The target is a metal-dependent transcriptional regulator from Clostridiaceae, or possibly one domain of it: MHNIVDSSENYLEAIYRIKLNQQCVRSIDVANFLDLSKASVSRAMKKLKDSKLIDINNDAFIELTEEGKKIATSIYEKHMFLRQFFIKIGVDEAVADKDACKVEHVISEESFEKMKKYFNP

The starting design is a 69-residue minibinder: QSLFFGGSDAEFIRFILEMLAEFREQLKKNGDSPEMREVIEIFKKLLKIAKKRQKRRKKKKKKKKKKKN

Co-folded model of the target and the binder:
Amino acid sequence: MHNIVDSSENYLEAIYRIKLNQQCVRSIDVANFLDLSKASVSRAMKKLKDSKLIDINNDAFIELTEEGKKIATSIYEKHMFLRQFFIKIGVDEAVADKDACKVEHVISEESFEKMKKYFNP
Amino acid sequence: QSLFFGGSDAEFIRFILEMLAEFREQLKKNGDSPEMREVIEIFKKLLKIAKKRQKRRKKKKKKKKKKKN
Repeated sequence: MHNIVDSSENYLEAIYRIKLNQQCVRSIDVANFLDLSKASVSRAMKKLKDSKLIDINNDAFIELTEEGKKIATSIYEKHMFLRQFFIKIGVDEAVADKDACKVEHVISEESFEKMKKYFNP
Repeated sequence: QSLFFGGSDAEFIRFILEMLAEFREQLKKNGDSPEMREVIEIFKKLLKIAKKRQKRRKKKKKKKKKKKN
């Protein structure tokens, strides 16, 4: 089972990524993006709201709080760097995206900084 | 500053091996983690790709030397 931190990071990153292409984000958008049930996403959104990582307005639109955005942008940075890193080595683009998703939540900040130094000496 | 390090294949392979060693130590310290095991498998595959690229580039270098000589 994934720990709660990993689940939160996936949802926060998804919200951030959807907002890059859409003005408004609702639970159904997150469900479609992550290929999860609406019920599961609704429960997760309530939990994130209770943790003050998102707000949900009267129109049911999801917004990242400042703290939620910090987490989401941190994970997104790791995603994009790792994806590019894998593609450059010759990993297929679709596989690279999936592998980046798996690594970004587990890699320590120290390890990630070492990777960035290797490619940006 | 350089945005990319275009170092040798050997340096890149050493880096991947160092990352694998670090991930394995984290697994030992923090206990068994399916997520970290999956990351280790991903980097093992990356190592395979890197070694294959090194082999291919060595063959290309040999061909270029023969042509010049």

The site is a mostly helical, hydrophobic surface that includes target Phe85, Phe86, Ile89, Val103, Met115, Tyr118 and Phe119, bordered by the target's charged Asp6, Lys88, Asp99, Lys102 and Lys114. The binder covers it with two helices and an N-terminal loop. All structures and binding outcomes here are computed, and none has been measured. Each variant is made from, and compared with, the working design, meaning the best binder so far.

How does predicted binding shift, if at all, with E22G/I49H?

It shifts downward. In the binder's first helix, Glu22 had a hydrogen bond to target Ser111 and a salt bridge to Lys114, neither of which glycine can supply through a side chain. In the second, histidine replaces an isoleucine that grazed target Ile89 and Val91. The variant cannot be placed reliably, so its own contacts are unknown.

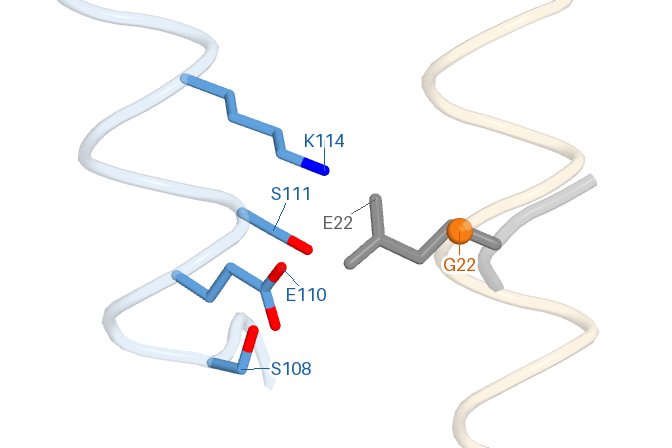
E22G near target Ser111 and Lys114, with the old side chain gray, the new residue orange and the target's residues blue. Dashes in these pictures mark polar contacts in a single prediction; the description keeps to bonds found in a majority of the models.

Does E38R/L46F/I49V raise, lower or preserve predicted binding?

It lowers it, and no dependable arrangement emerges. Binder Leu46 sat against target Phe85, Phe86 and Ile89, where phenylalanine may be too bulky. Arg38 also puts a positive charge where glutamate paired with target Lys102. Neither effect can be separated from the trimming of Ile49.

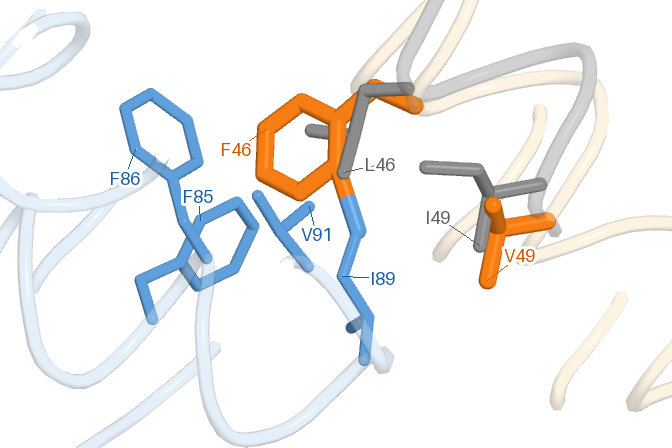
L46F and I49V beside target Phe85, Phe86, Ile89 and Val91.

Is S2L/E35T/E38Y expected to favour binding or disfavour it?

It disfavours it, with the binder's position again uncertain. Binder Ser2 only brushed the target's C-terminus. Thr35 removes a negative charge near target Asp6, which seems helpful, but Tyr38 replaces the acid facing target Lys102 with a large neutral ring, which may outweigh that relief.

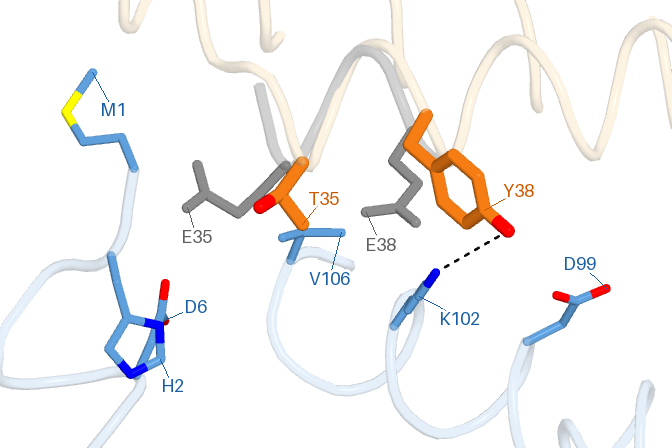
E38Y and E35T with target His2, Asp6, Lys102 and Val106.

Which way, if any, does modelled binding move with F12L/L46A?

It moves sharply upward, and this variant becomes the working design. Binder Phe12 touched target Phe85, Ile89, Tyr118 and Phe119, whereas Leu12 rests on Lys88 and Ile89. Binder Ala46 keeps leucine's contacts with target Phe86 and Ile89 but gives up Phe85. Elsewhere, binder Ile16 reaches target Ile89 and binder Gln26 hydrogen-bonds to Ser111. Smaller side chains may let both helices settle better on the hydrophobic surface, though neither substitution can be credited alone.

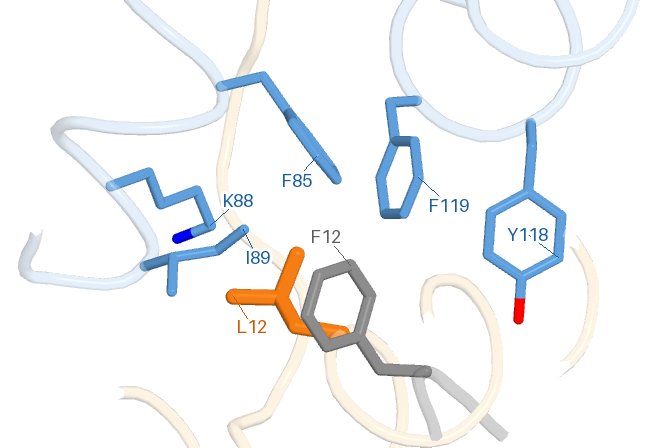
F12L among target Phe85, Lys88, Ile89, Tyr118 and Phe119.

Is S2N/G7Y/E35K predicted to raise, lower or preserve binding?

It raises it, and all three substitutions are carried forward. Binder Lys35 keeps the contact with target Val106 and adds a salt bridge to target Asp6 and a hydrogen bond to target His2. In the loop, Tyr7 lies against target Phe119 and hydrogen-bonds to its backbone, where glycine had no lasting contact. Binder Asn2 holds nothing steadily, so the other two are the likelier contributors.

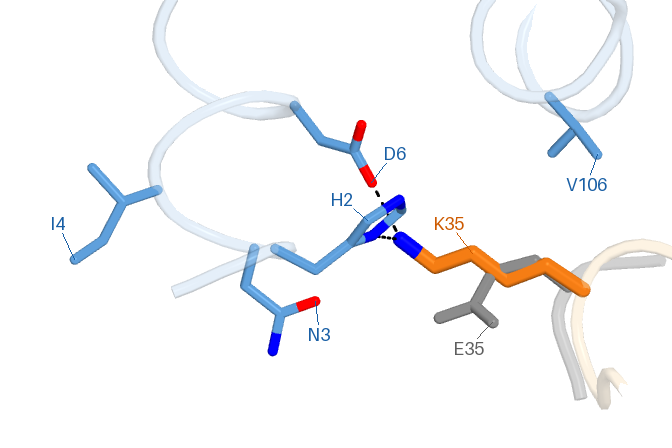
E35K with target His2, Asp6 and Val106.

Does Y7L/E22V/R53K favour or disfavour computed binding?

It disfavours it. Binder Leu7 still touches target Phe119 but loses the hydrogen bond, and Val22 gives up the salt bridge to target Lys114. Binder Lys53 trades packing against target Ile89 for a hydrogen bond to the Lys88 backbone. The two lost polar contacts plausibly account for the decline.

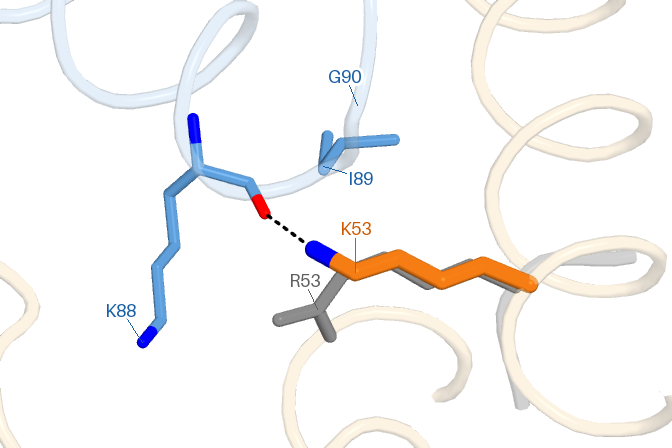
R53K beside target Lys88, Ile89 and Gly90.

Does I49A/K52R shift predicted binding in either direction?

It doesn't shift appreciably, so the working design stays. Binder Ile49 rested on target Gly90 and Val91, while alanine only skims Ile89 and Val91, suggesting that this edge contact matters little. Neither lysine nor arginine at binder position 52 engages the target steadily.

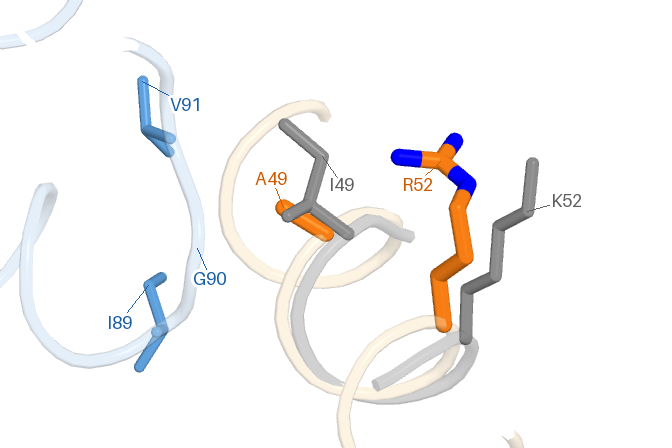
I49A and K52R with target Ile89, Gly90 and Val91.

Is modelled binding raised, lowered or preserved by F15Y/F23D?

It is lowered. Binder Tyr15 keeps the ring's packing partners and hydrogen-bonds to the backbone of target Met115. Binder Phe23, however, covered target Ile107 and Met115, and aspartate hardly reaches Ile107. A charge on this nonpolar patch is probably costly, and the binder's links to target Ser111 and Asp6 also disappear.

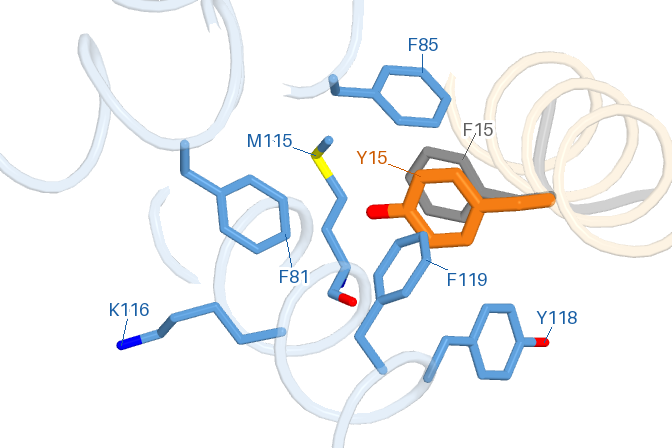
F15Y among target Phe85, Met115, Tyr118 and Phe119.

Do the predictions favour or disfavour E11D/R14Y/E18Q?

Neither, it seems. All three binder positions lie near target Tyr118. Asp11 retains the backbone hydrogen bond, Tyr14 packs where arginine only grazed, and Gln18 loses glutamate's contact. Binder Phe15 also loses its hydrogen bond there, so small gains and losses may cancel.

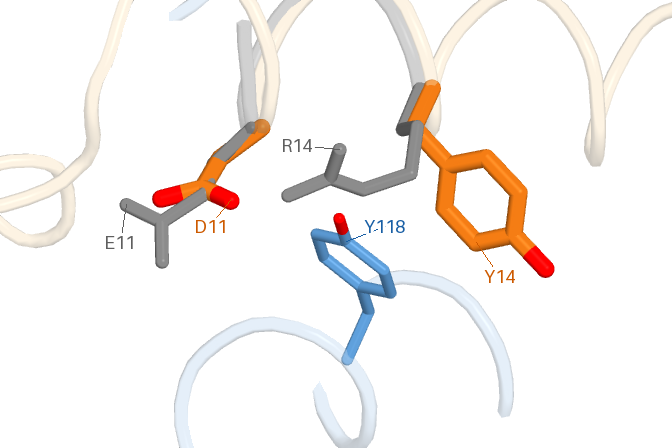
E11D and R14Y around target Tyr118.

How does computed binding respond to K45R/I49A/R53Q?

It stays about level. Binder Arg45 forms the same salt bridge to target Asp99 as lysine, so either positive side chain appears to serve. Ala49 loosens the contact around target Val91, while Gln53 stays against target Ile89 and adds a hydrogen bond to the Lys88 backbone.

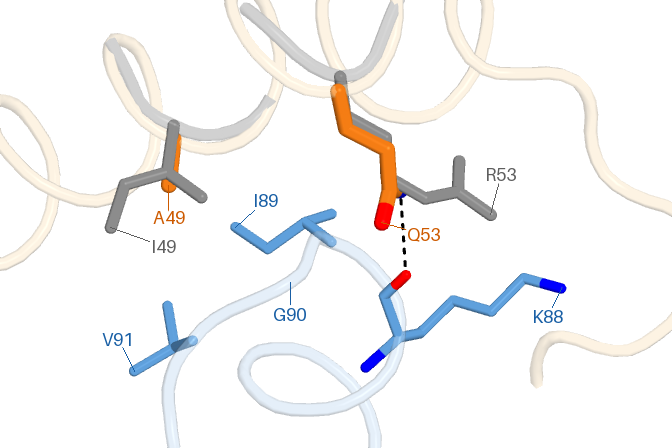
R53Q and I49A by target Lys88, Ile89, Gly90 and Val91.

Would F5D/R53Q be expected to raise, lower or preserve binding?

It preserves it. Binder Asp5 pairs with target Lys88, where phenylalanine had no stable partner, and Gln53 hydrogen-bonds to the backbone of Lys88 and Ile89. Meanwhile binder Leu12 loses touch with Lys88. Polar contacts at the rim compete with water, which may explain why they add so little.

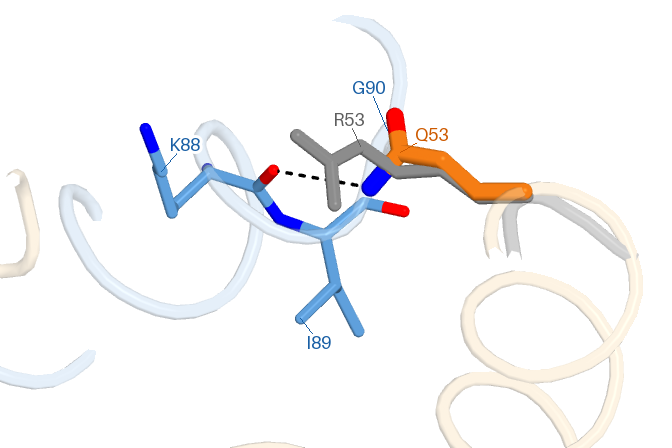
R53Q next to target Lys88, Ile89 and Gly90.

Does E18R/K45R help or hinder predicted binding?

It does neither to any clear degree. Binder Arg18 leans on target Tyr118 as glutamate did, suggesting that this contact is indifferent to charge. Binder Arg45 maintains the salt bridge to target Asp99.

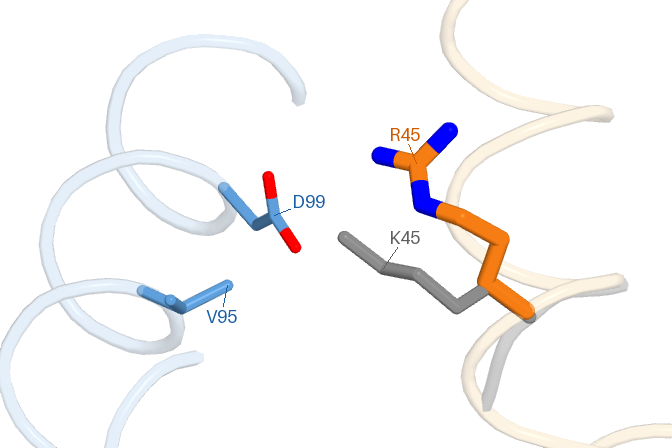
K45R with target Val95 and Asp99.

What shift in modelled binding, if any, comes with F43W/I49A/R53Q?

There is essentially none. Binder Phe43 touched target Phe86 and Val103, while the larger tryptophan meets Leu82, Phe85, Phe86 and Met115. Ala49 again loosens its hold and Gln53 bonds to the backbone of target Lys88. The hydrophobic surface seems to accept a bigger ring here without rewarding it.

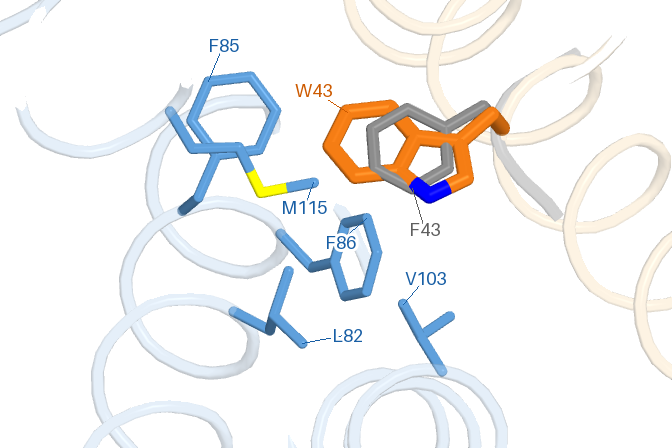
F43W among target Leu82, Phe85, Phe86, Val103 and Met115.

Does L3T/R14L/E38D raise, lower or preserve computed binding?

It preserves it. Binder position 3 moves from target Phe81 to Phe119, and Leu14 drops a faint contact with target Tyr118. The shorter Asp38 no longer pairs with target Lys102, so that salt bridge looks dispensable, at least while the side chain stays acidic.

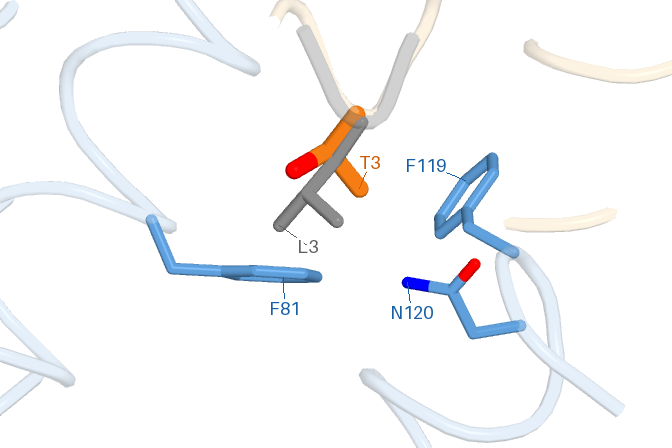
L3T near target Phe81, Phe119 and Asn120.

Is L3K/F5D favourable or unfavourable for predicted binding?

Neither, apparently. Binder Lys3 lies against target Gln84, where leucine met Phe81, and Asp5 again forms a salt bridge with target Lys88. Both loop positions seem tolerant of charged replacements.

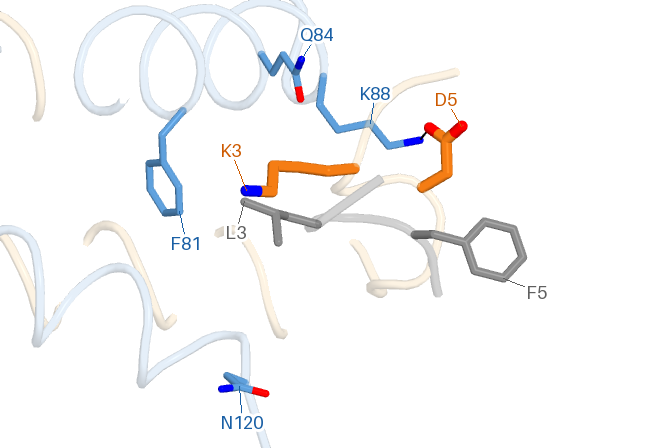
L3K and F5D with target Phe81, Gln84 and Lys88.

How is binding expected to shift, if at all, with F4G/F15Y?

It shifts steeply downward. Binder Phe4 nestled against target Phe81, Gln84, Phe85, Lys88 and Phe119, and glycine keeps none of this. Tyr15 hydrogen-bonds to the backbone of target Met115 and Tyr118 but leaves Phe85, as does binder Ile16. Losing the loop's aromatic anchor is the likeliest cause, although Tyr15 may contribute.

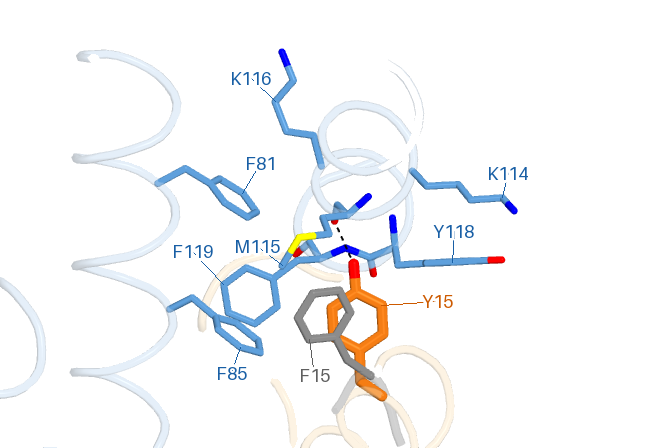
F15Y beside target Phe85, Met115, Tyr118 and Phe119.

Does L12I/I16K raise, lower or preserve modelled binding?

It lowers it greatly, leaving no trustworthy model of the complex. Binder Leu12 fitted among target Phe85, Lys88, Ile89 and Phe119, and Ile16 also touched Phe85. Lysine would bring a charge into this hydrophobic centre, and isoleucine's branching near the backbone may fit poorly at position 12.

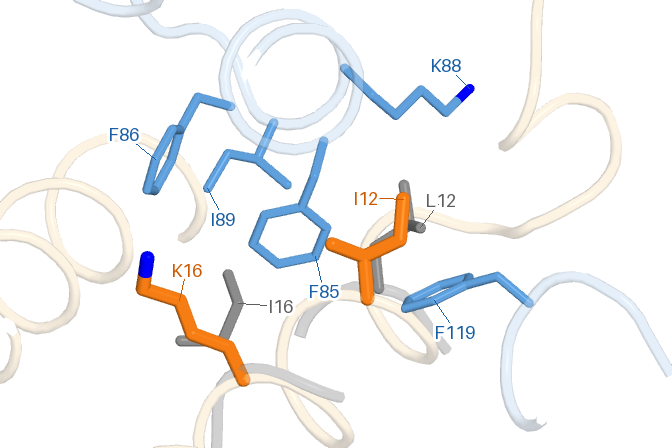
L12I and I16K with target Phe85, Lys88, Ile89 and Phe119.

Is E18L/F43W/I49A predicted to favour binding or disfavour it?

Neither, it seems. Binder Leu18 keeps the contact with target Tyr118, Trp43 again spreads across target Leu82, Phe85, Phe86 and Met115, and Ala49 makes only glancing contact. This agrees with the tolerance already seen at each position.

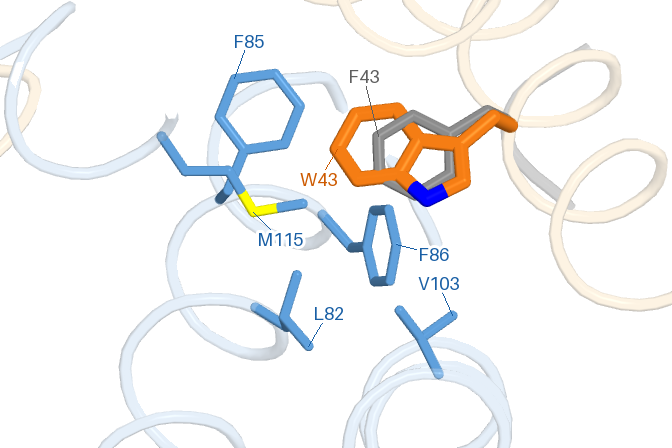
F43W with target Leu82, Phe85, Phe86 and Met115.

Where does F15V/Q26W move computed binding, if anywhere?

It hardly moves. Binder Val15 still meets target Phe85, Tyr118 and Phe119, though not Met115, so a ring appears unnecessary there. Trp26 loses the hydrogen bond to target Ser111. New packing by binder Ile16, Met19 and Met36 may compensate.

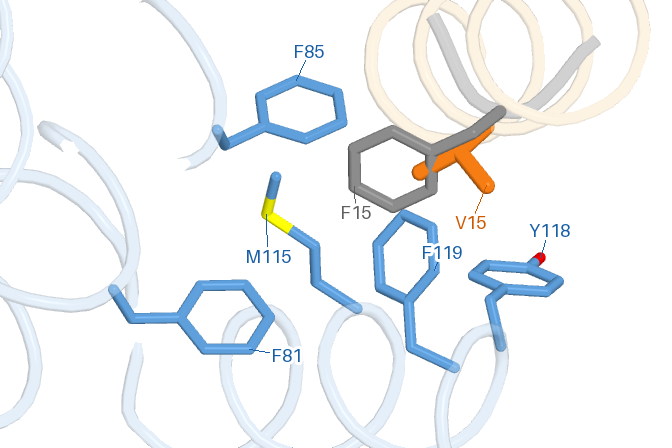
F15V among target Phe85, Met115, Tyr118 and Phe119.

The best design overall carries S2N/G7Y/F12L/E35K/L46A, has a confidently modelled interface and is predicted to bind far better than the start: QNLFFGYSDAELIRFILEMLAEFREQLKKNGDSPKMREVIEIFKKALKIAKKRQKRRKKKKKKKKKKKN

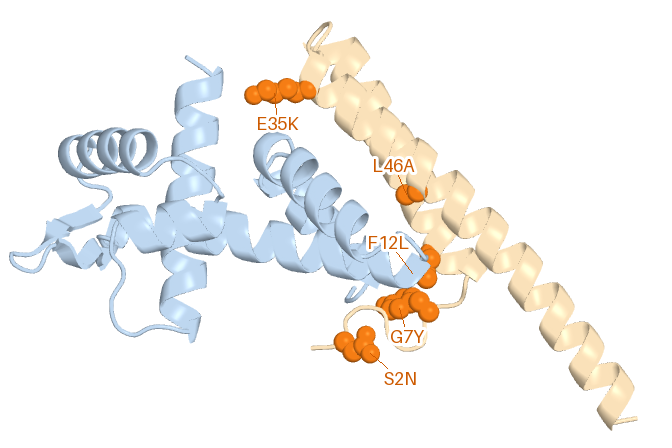
The whole final complex, with the target pale blue, the binder pale orange and the side chains that differ from the start as orange spheres.

What does this target want from a binder?

The predictions favour well-fitted hydrophobic side chains at the centre, though substitutions came in groups and individual roles are inferred. Binder Phe4, Leu12, Phe15 and Ile16 gather around target Phe85, binder Phe23 covers target Ile107 and Met115, and binder Val39, Ile42 and Phe43 line target Val103. Leucine at 12 together with alanine at 46 does much better than the bulkier starting pair.

At the rim, they favour a binder with Lys35 facing target Asp6, Glu22 facing target Lys114, and Tyr7 bonded to the backbone of target Phe119. An acid at 38 and a positive residue at 45 are reasonable to keep. Binder positions 3, 5, 14, 18 and 53 accept varied side chains, 43 accepts tryptophan and 49 accepts alanine, all without clear gain.

The predictions argue against removing the ring at binder position 4, placing charge at 16 or 23, adding bulk at 46 and discarding the acid at 22.